The surface this nanobody covers on its target, a DUF6966 domain-containing protein from an unclassified Arthrobacter, consists of two helical stretches and the glycine-rich loop that follows the second. The helices present a tryptophan and several aliphatic side chains among charged residues, while the loop offers mostly backbone.

Target sequence: MEILSPAAEVSALNIQQPVEEIRDEILSAAAAVRAAARLENDEWRSGVAARIEELFAGVTEAGDLRERAADCLGLYGGMGSFSDVGTELMSDAVSKLRVPLVRARAFEAE

Starting nanobody: QVQLVESGGGLVQAGGSLRLSCVVSGSVFRKSNIGWYRQAPGKQRELVAAINPLGVPRYVDSVKGRFTISKDNAKKTVYLQMNSLKPEDTADYFCNLNYNGDGDIEVWGQGTQVTVSS

Structure prediction before any mutation:
């Protein structure tokens, strides 16, 4: 007879851990930025997106997730920055990437 | 409490080189966008080069191949190596720091003058 706690059952049903879920959201959003940058021949933003993909590939630790997200969030702001874009396509992609980065920086392991 | 101190400006002949330094006080250095901007008399301030928290540099087209931005995390210093200088590079050069974290910070340095004589 197995007695499962609610917390243990939730963990067993979740194939991907919360760290890896946020990591994969970041990777997907970075790939979207890279795709938009390629369409617009924006080599600089394509290179930044590739660097983000490198930073988050294989991340499994909450501390790494938080620290690397904090580094990436420094990209947002200021004239001439990564987030200072002139097209709707790129603006949307860059804005959507910020969302999982904010969640990653604020991530708290239980 | 973040301060930027530029140095390295001066008078140089066309074709010459200068290295600008921007020393940052404060713990936000590593996680900030840091860049060099320039302003000639009667003109708007323009981006020259920037280096982001991921270490990826960006340059305005007019300086590509001639200028190199780099940073030293241990010294909290950003450098602008300026080679093959032209009279058109004459301007006041300003360091800018932009940090977007638990509070947004933007700081400008006092500027350092670069004069390139023909």
């Amino acid at each position: 007879m197995e007695i499962l706690s609610p917390a243990a059952e939730v963990s067993a049903l979740n194939i991907q851990q919360p760290v890896e879920e946020i990591r994969d959201e970041i990777l997907s959003a970075a790939a979207a930025v890279r795709a938009a940058a390629r369409l617009e021949n924006d080599e600089w933003r394509s290179g930044v997106a590739a660097r983000i993909e490198e930073l988050f590939a294989g991340v499994t630790e909450a501390g790494d997730l938080r620290e690397r997200a904090a580094d990436c969030l420094g990209l947002y702001g200021g004239m001439g920055s990564f987030s200072d874009v002139g097209t709707e396509l790129m603006s949307d992609a860059v804005s959507k990437l910020r969302v999982p980065l904010v969640r990653a920086r604020a991530f708290e392991a239980e | 409490q973040v301060q930027l101190v530029e140095s390295g400006g001066g008078l140089v002949q066309a074709g010459g080189s200068l290295r600008l330094s921007c020393v940052v006080s404060g713990s936000v250095f590593r996680k900030s966008n840091i860049g060099w901007y320039r302003q000639a008399p009667g003109k708007q301030r323009e981006l020259v080069a920037a280096i982001n928290p991921l270490g990826v540099p960006r340059y305005v087209d007019s300086v590509k191949g001639r200028f190199t931005i780099s940073k030293d995390n241990a010294k909290k210093t950003v450098y602008l190596q300026m080679n093959s200088l032209k009279p058109e590079d004459t301007a006041d050069y300003f360091c800018n720091l932009n940090y977007n974290g638990d509070g947004d910070i933007e700081v400008w340095g006092q500027g350092t003058q670069v004069t390139v004589s023909s």

Numbering runs sequentially along each chain and follows no antibody scheme. All structures here are predictions, and every binding outcome is computed from them rather than measured.

At the start, the nanobody's CDR2 lies across the helices, reaching from target W44 to L75. CDR1 forms salt bridges with target E67 and D71, and CDR3 meets the loop at Y76, G77 and G78. Each variant is built from the best design so far, the reference, and compared with it.

## P53→L with D104→I

P53, in CDR2, rests against target G74 and L75, whereas D104, in CDR3, has no consistent contact. Relative to the starting design, the two substitutions together raise predicted affinity, and the variant becomes the reference.

L53 keeps the proline's partners and adds target D71, although binder R30 loses its salt bridge to D71 and binder L54 loses D71 and C72. The longer side chain may cover the helix better, but neither substitution can be credited separately.

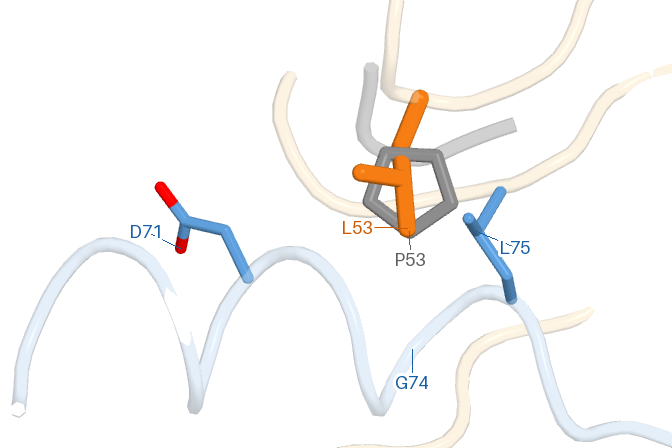
P53→L beside target D71, G74 and L75, with the old side chain in gray, the new one in orange and target residues in blue. Dashes in these pictures mark polar contacts in a single prediction; the description keeps to bonds found in a majority of the models.

## L54→E

The next CDR2 residue, L54, nestles against target R51, L55 and L75. With glutamate there, the nanobody is predicted to be a far looser binder than the reference.

No reliable pose emerges, so there are no new contacts to read. The likely cost is burying a carboxylate between leucines, which the nearby arginine would not repay.

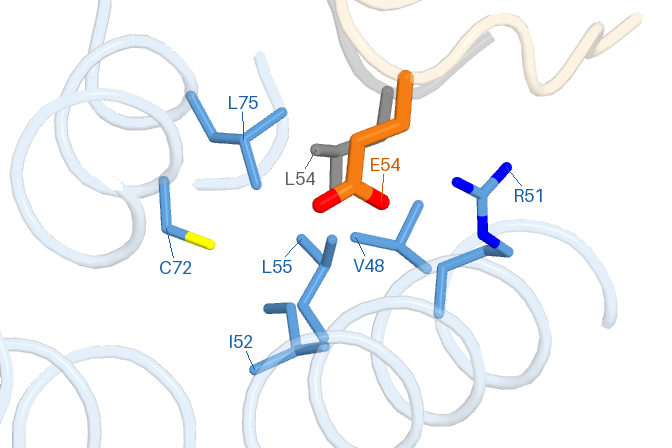
L54→E, laid onto the earlier design's pose, among target residues including R51, L55, C72 and L75.

## N98→D

N98, in CDR3, only grazes target G77 and G78. The aspartate variant performs worse than the reference in the prediction.

D98 now brushes G78 and M79. Binder G101 gains a backbone hydrogen bond with target G78 and L54 regains target C72, but N100 loses its bond to the target's Y76 backbone. A negative charge may sit poorly near the loop's carbonyls and shift CDR3.

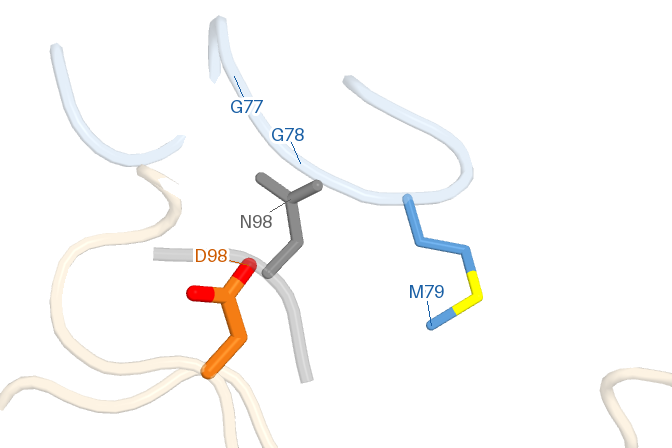
N98→D next to target G77, G78 and M79.

## P57→T

P57, in CDR2, makes glancing contact with target W44. With threonine in place, predicted binding rises, and the substitution is carried forward.

T57 touches W44 just as lightly, so the contacts do not explain the gain. Removing the proline ring may let the CDR2 backbone settle more comfortably.

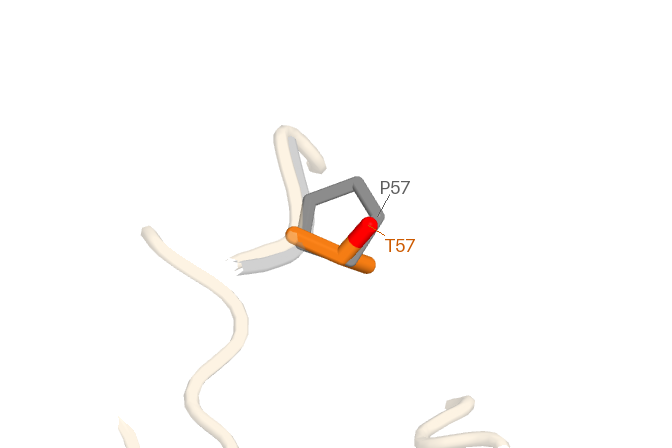
P57→T, with no target residue close enough to be drawn.

## L54→W

In this reference, L54 sits among target R51, L55, C72 and L75. Replacing it with tryptophan sharply lowers predicted affinity.

W54 keeps those partners, reaches target I52 and makes a backbone hydrogen bond to R51, while framework Y37 bonds to the target's M79 backbone. However, binder L53 loses target D71, and V56 loses target G47 and R51. The indole probably needs enough room to displace its CDR2 neighbours.

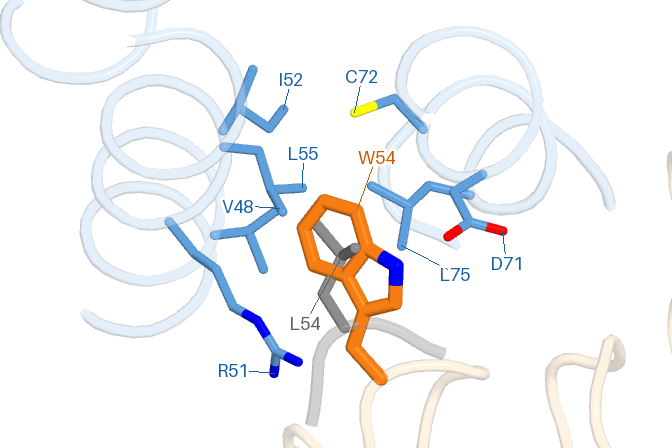
L54→W among target residues including R51, I52, L55, C72 and L75.

## N52→M

N52, also in CDR2, leans on target L75. Methionine here gives a looser predicted binder than the reference.

M52 spans target W44 and L75, and binder Y37 bonds to the backbone of target M79. Target D71 passes from binder L53 to L54, while V56 comes away from target G47 and R51. The extra reach seems to come at the price of how CDR2 is seated.

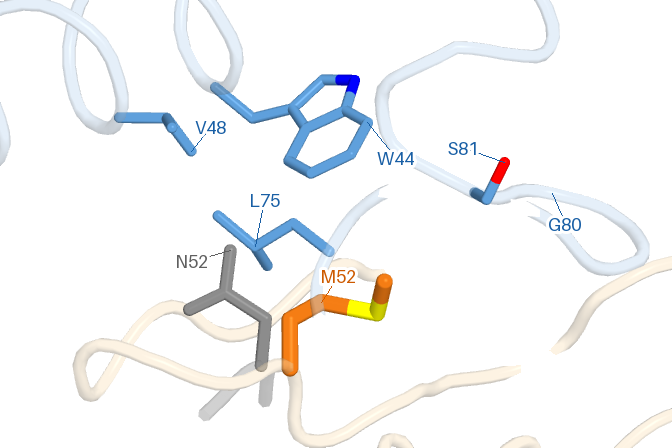
N52→M with target W44, V48, L75, G80 and S81.

## N100→K

N100, in CDR3, hydrogen-bonds to the backbone of target Y76. The lysine variant is predicted to perform worse than the reference.

K100 lies against target G77, and the bond is gone. A short amide is well suited to exposed backbone, and a long, flexible amine is probably a poor replacement.

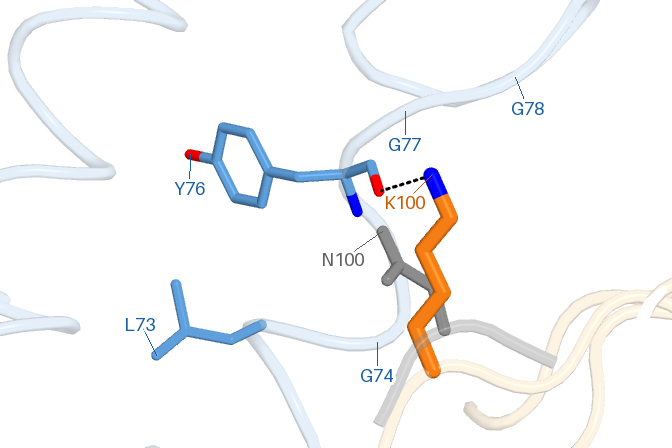
N100→K near target residues including G74, Y76 and G77.

## N100→G

Glycine removes the same asparagine side chain, the one bonded to target Y76, altogether. With it in place, modelled binding falls.

G100 makes a backbone-to-backbone bond with target G74, binder Y99 also meets G74, and D102 forms a salt bridge with target R105, while V56 loses target R51. The additions apparently fail to make up for the Y76 bond, and glycine may also loosen CDR3.

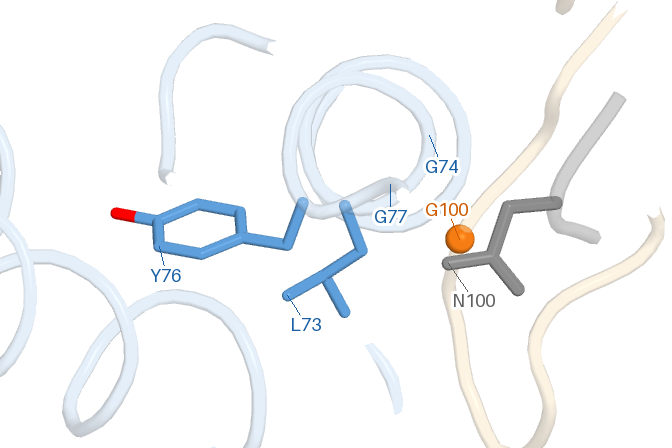
N100→G with target L73, G74, Y76 and G77.

## N33→I

N33, in CDR1, forms a hydrogen bond with the backbone of target G74. Compared with the reference, isoleucine greatly lowers computed affinity.

I33 touches target L75 but has no polar side-chain atom to offer G74. It probably leaves a backbone group covered yet unpaired, a penalty that a little hydrophobic contact would not offset.

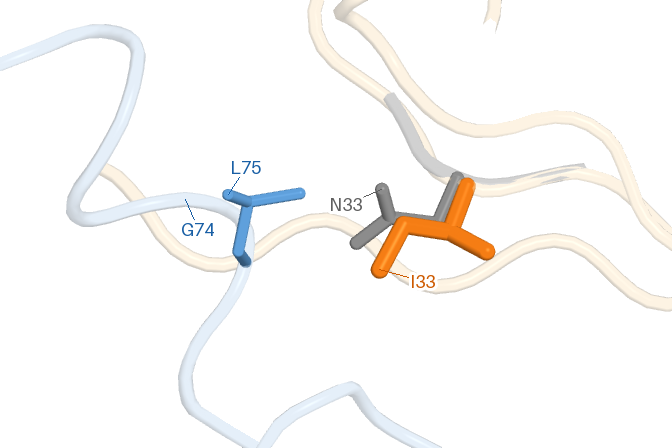
N33→I beside target G74 and L75.

## L53→Y

L53 lies over target D71, G74 and L75. With tyrosine at this position, the nanobody is expected to bind far more loosely than the reference.

The variant cannot be placed on the target with confidence. A rigid ring may simply be too large so close to the helix, though there are no contacts to confirm it.

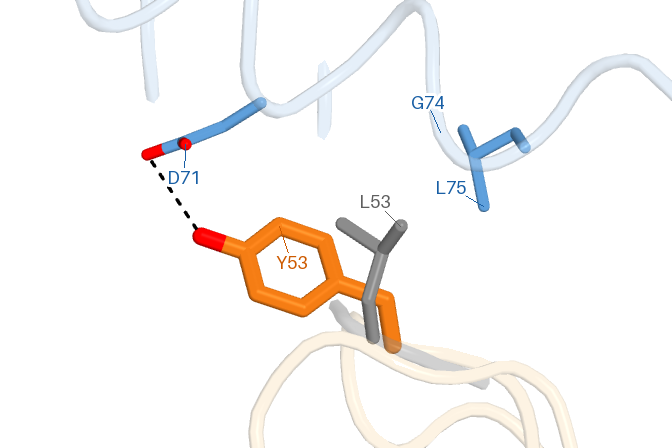
L53→Y with target D71, G74 and L75.

## N52→F

Phenylalanine replaces N52, whose partner is target L75. The variant performs on par with the reference in the prediction and is not kept.

F52 meets target W44 and S81 instead, binder framework residues Y37 and R45 engage target M79, and L54 reaches target D71. Meanwhile L53 loses target L75 and V56 loses target G47. Gains and losses plausibly cancel, which suggests that bulk alone does not explain the methionine result.

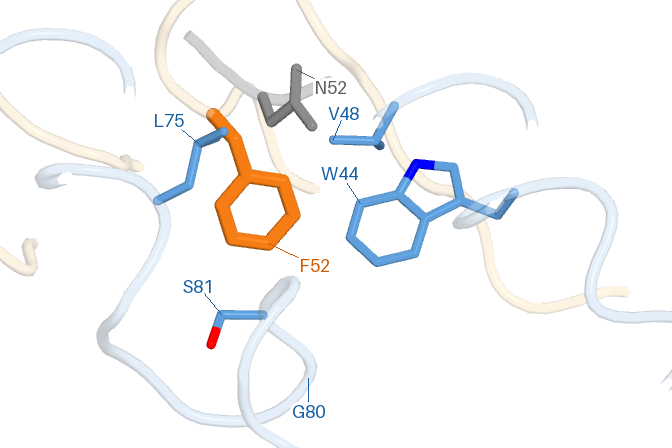
N52→F with target W44, V48, L75, G80 and S81.

## N52→D

Aspartate preserves the shape of N52, still resting on target L75, but adds a negative charge. With it in place, predicted binding rises, and this variant becomes the reference.

D52 keeps L75 and gains a hydrogen bond to target W44, while binder V56 trades target R51 for W44. The carboxylate is a good acceptor for the indole NH, and it probably secures the tryptophan without demanding more space.

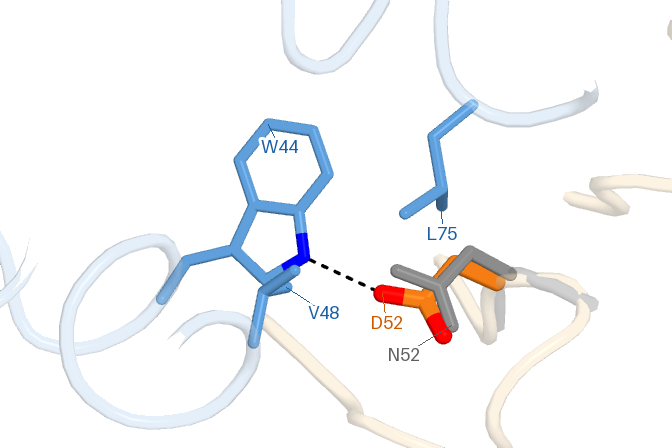
N52→D beside target W44, V48 and L75.

## L53→Q

Glutamine puts a polar tip where L53 covers target D71, G74 and L75. Against the new reference, it lowers predicted affinity.

Q53 retains G74 and L75 and hydrogen-bonds to the G74 backbone, but cedes D71 to binder L54; V56 regains target R51. The new bond may not repay the cost of stripping water from the amide and losing leucine's nonpolar surface.

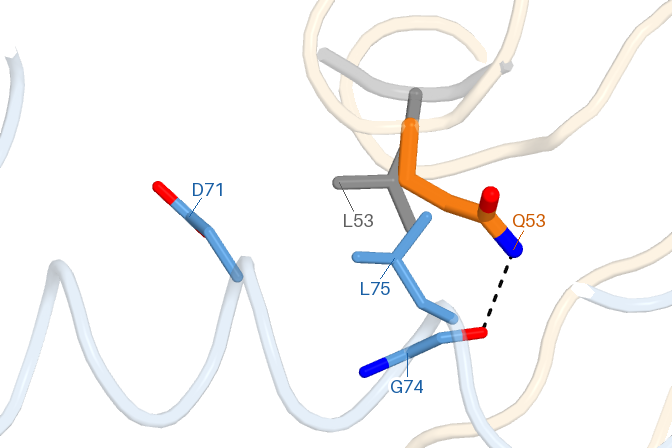
L53→Q with target D71, G74 and L75.

## V28→I

V28, in CDR1, has no persistent contact with the target. The isoleucine variant is modelled to be about as tight a binder as the reference, and valine stays.

I28 finds no steady partner either, so the extra carbon presumably has little to act on.

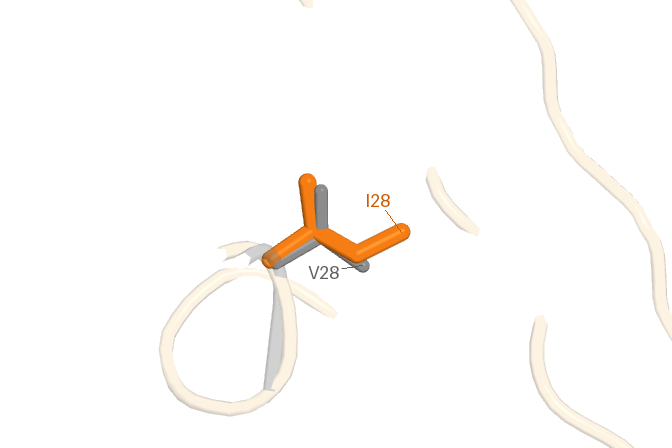
V28→I, with no target residue near enough to show.

## L54→F

Phenylalanine takes the place of L54 among target R51, L55, C72 and L75. The variant's predicted performance is far worse than that of the reference.

F54 keeps all these partners and adds D71, and binder W108 reaches target M79, while V56 loses target G47. The contacts alone hardly explain so large a drop. Taken with tryptophan, the result suggests a site that fits a branched aliphatic side chain better than a flat ring.

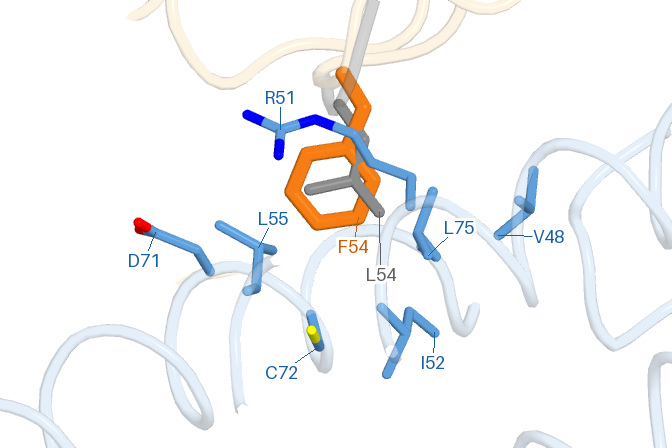
L54→F among target residues including R51, L55, D71, C72 and L75.

## D52→I with V56→W

D52 bonds to target W44 and touches L75, while V56 sits against target W44, G47 and V48. With both substitutions in place, computed binding falls steeply.

No dependable pose is found. Isoleucine cannot accept the bond from W44, and tryptophan may crowd the helix, but the two effects cannot be separated here.

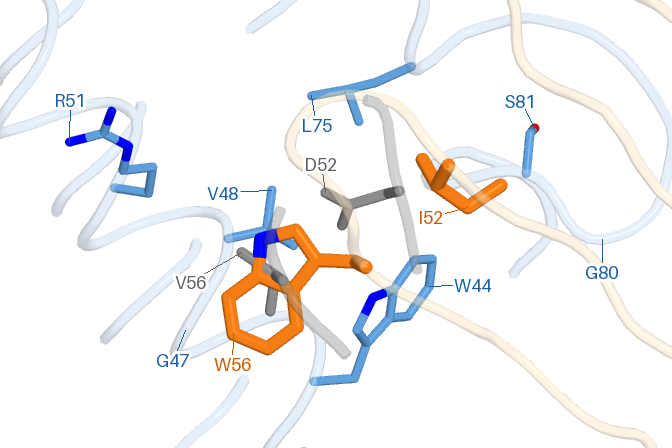
D52→I and V56→W with target residues including W44, G47, V48 and L75.

## L53→H

Histidine brings a polar ring to the contact that L53 makes with target D71, G74 and L75. It lowers predicted affinity far below that of the reference.

H53 keeps the same partners and even bonds to the D71 backbone, so lost contacts are not the explanation. As with glutamine and tyrosine, a more polar, differently shaped side chain seems to suit this spot less well than leucine.

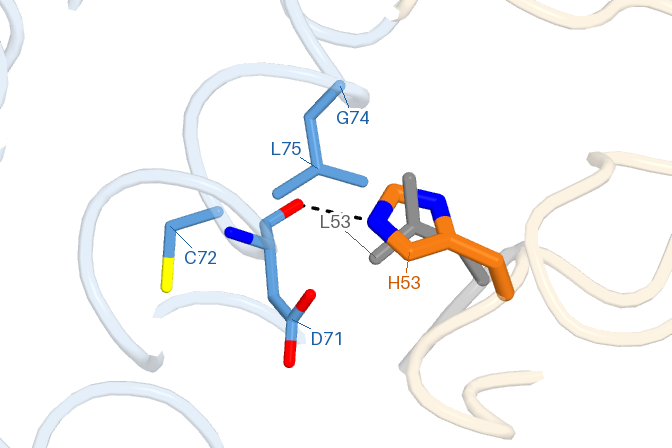
L53→H with target D71, C72, G74 and L75.

## K31→L

In the reference, K31 of CDR1 forms a salt bridge with target D71. With leucine in place, predicted binding stays about level, and lysine is retained.

L31 rests against D71, binder R30 takes over the salt bridge, and V56 regains target R51. The neighbouring arginine probably compensates for the lost charge.

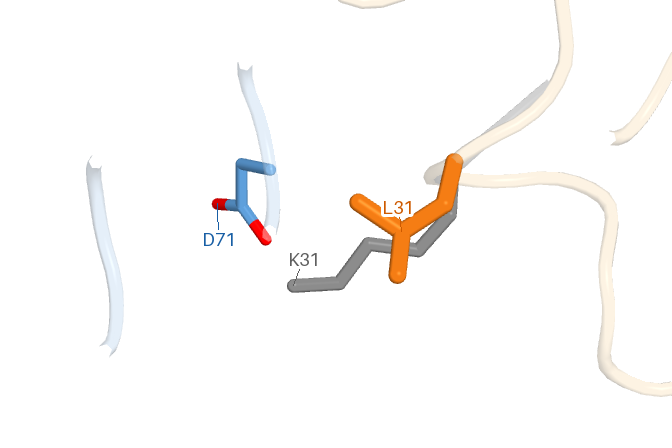
K31→L beside target D71.

## What this target asks of a binder

The best design is the N52→D variant, which also carries P53→L, P57→T and D104→I. It is predicted to bind far better than the starting nanobody, and its interface is modelled with confidence.

Final sequence: QVQLVESGGGLVQAGGSLRLSCVVSGSVFRKSNIGWYRQAPGKQRELVAAIDLLGVTRYVDSVKGRFTISKDNAKKTVYLQMNSLKPEDTADYFCNLNYNGDGIIEVWGQGTQVTVSS

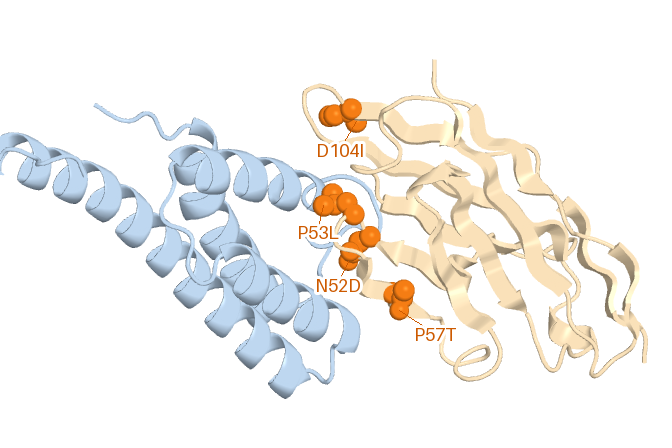
The whole final complex, with the target in pale blue, the binder in pale orange and the side chains that differ from the start as orange spheres.

The predictions favor a CDR2 that meets the helices with aliphatic side chains of moderate size. Leucine is preferred at binder position 54, among target R51, L55, C72 and L75, and at 53, over target D71, G74 and L75. Beside them, aspartate at 52 accepts a hydrogen bond from target W44, which binder V56 and R58 also touch. Threonine is favored over proline at 57, for reasons the contacts leave open.

For the target's exposed backbone, the predictions favor short amides, with binder N33 bonded to G74 and N100 to Y76. The final model also has salt bridges from binder K31 to target D71 and from framework K64 to target E43. The first appears replaceable when R30 is at hand, and the second is untested, as is I104 on its own.

The choices to avoid, by these predictions, are aromatic rings at 53 or 54, a polar side chain at 53, a negative charge at 54 or 98, methionine at 52, and loss of the asparagines at 33 and 100. Several variants gain contacts yet lose predicted affinity, so a good fit and well-paired polar groups appear to matter more here than extra reach.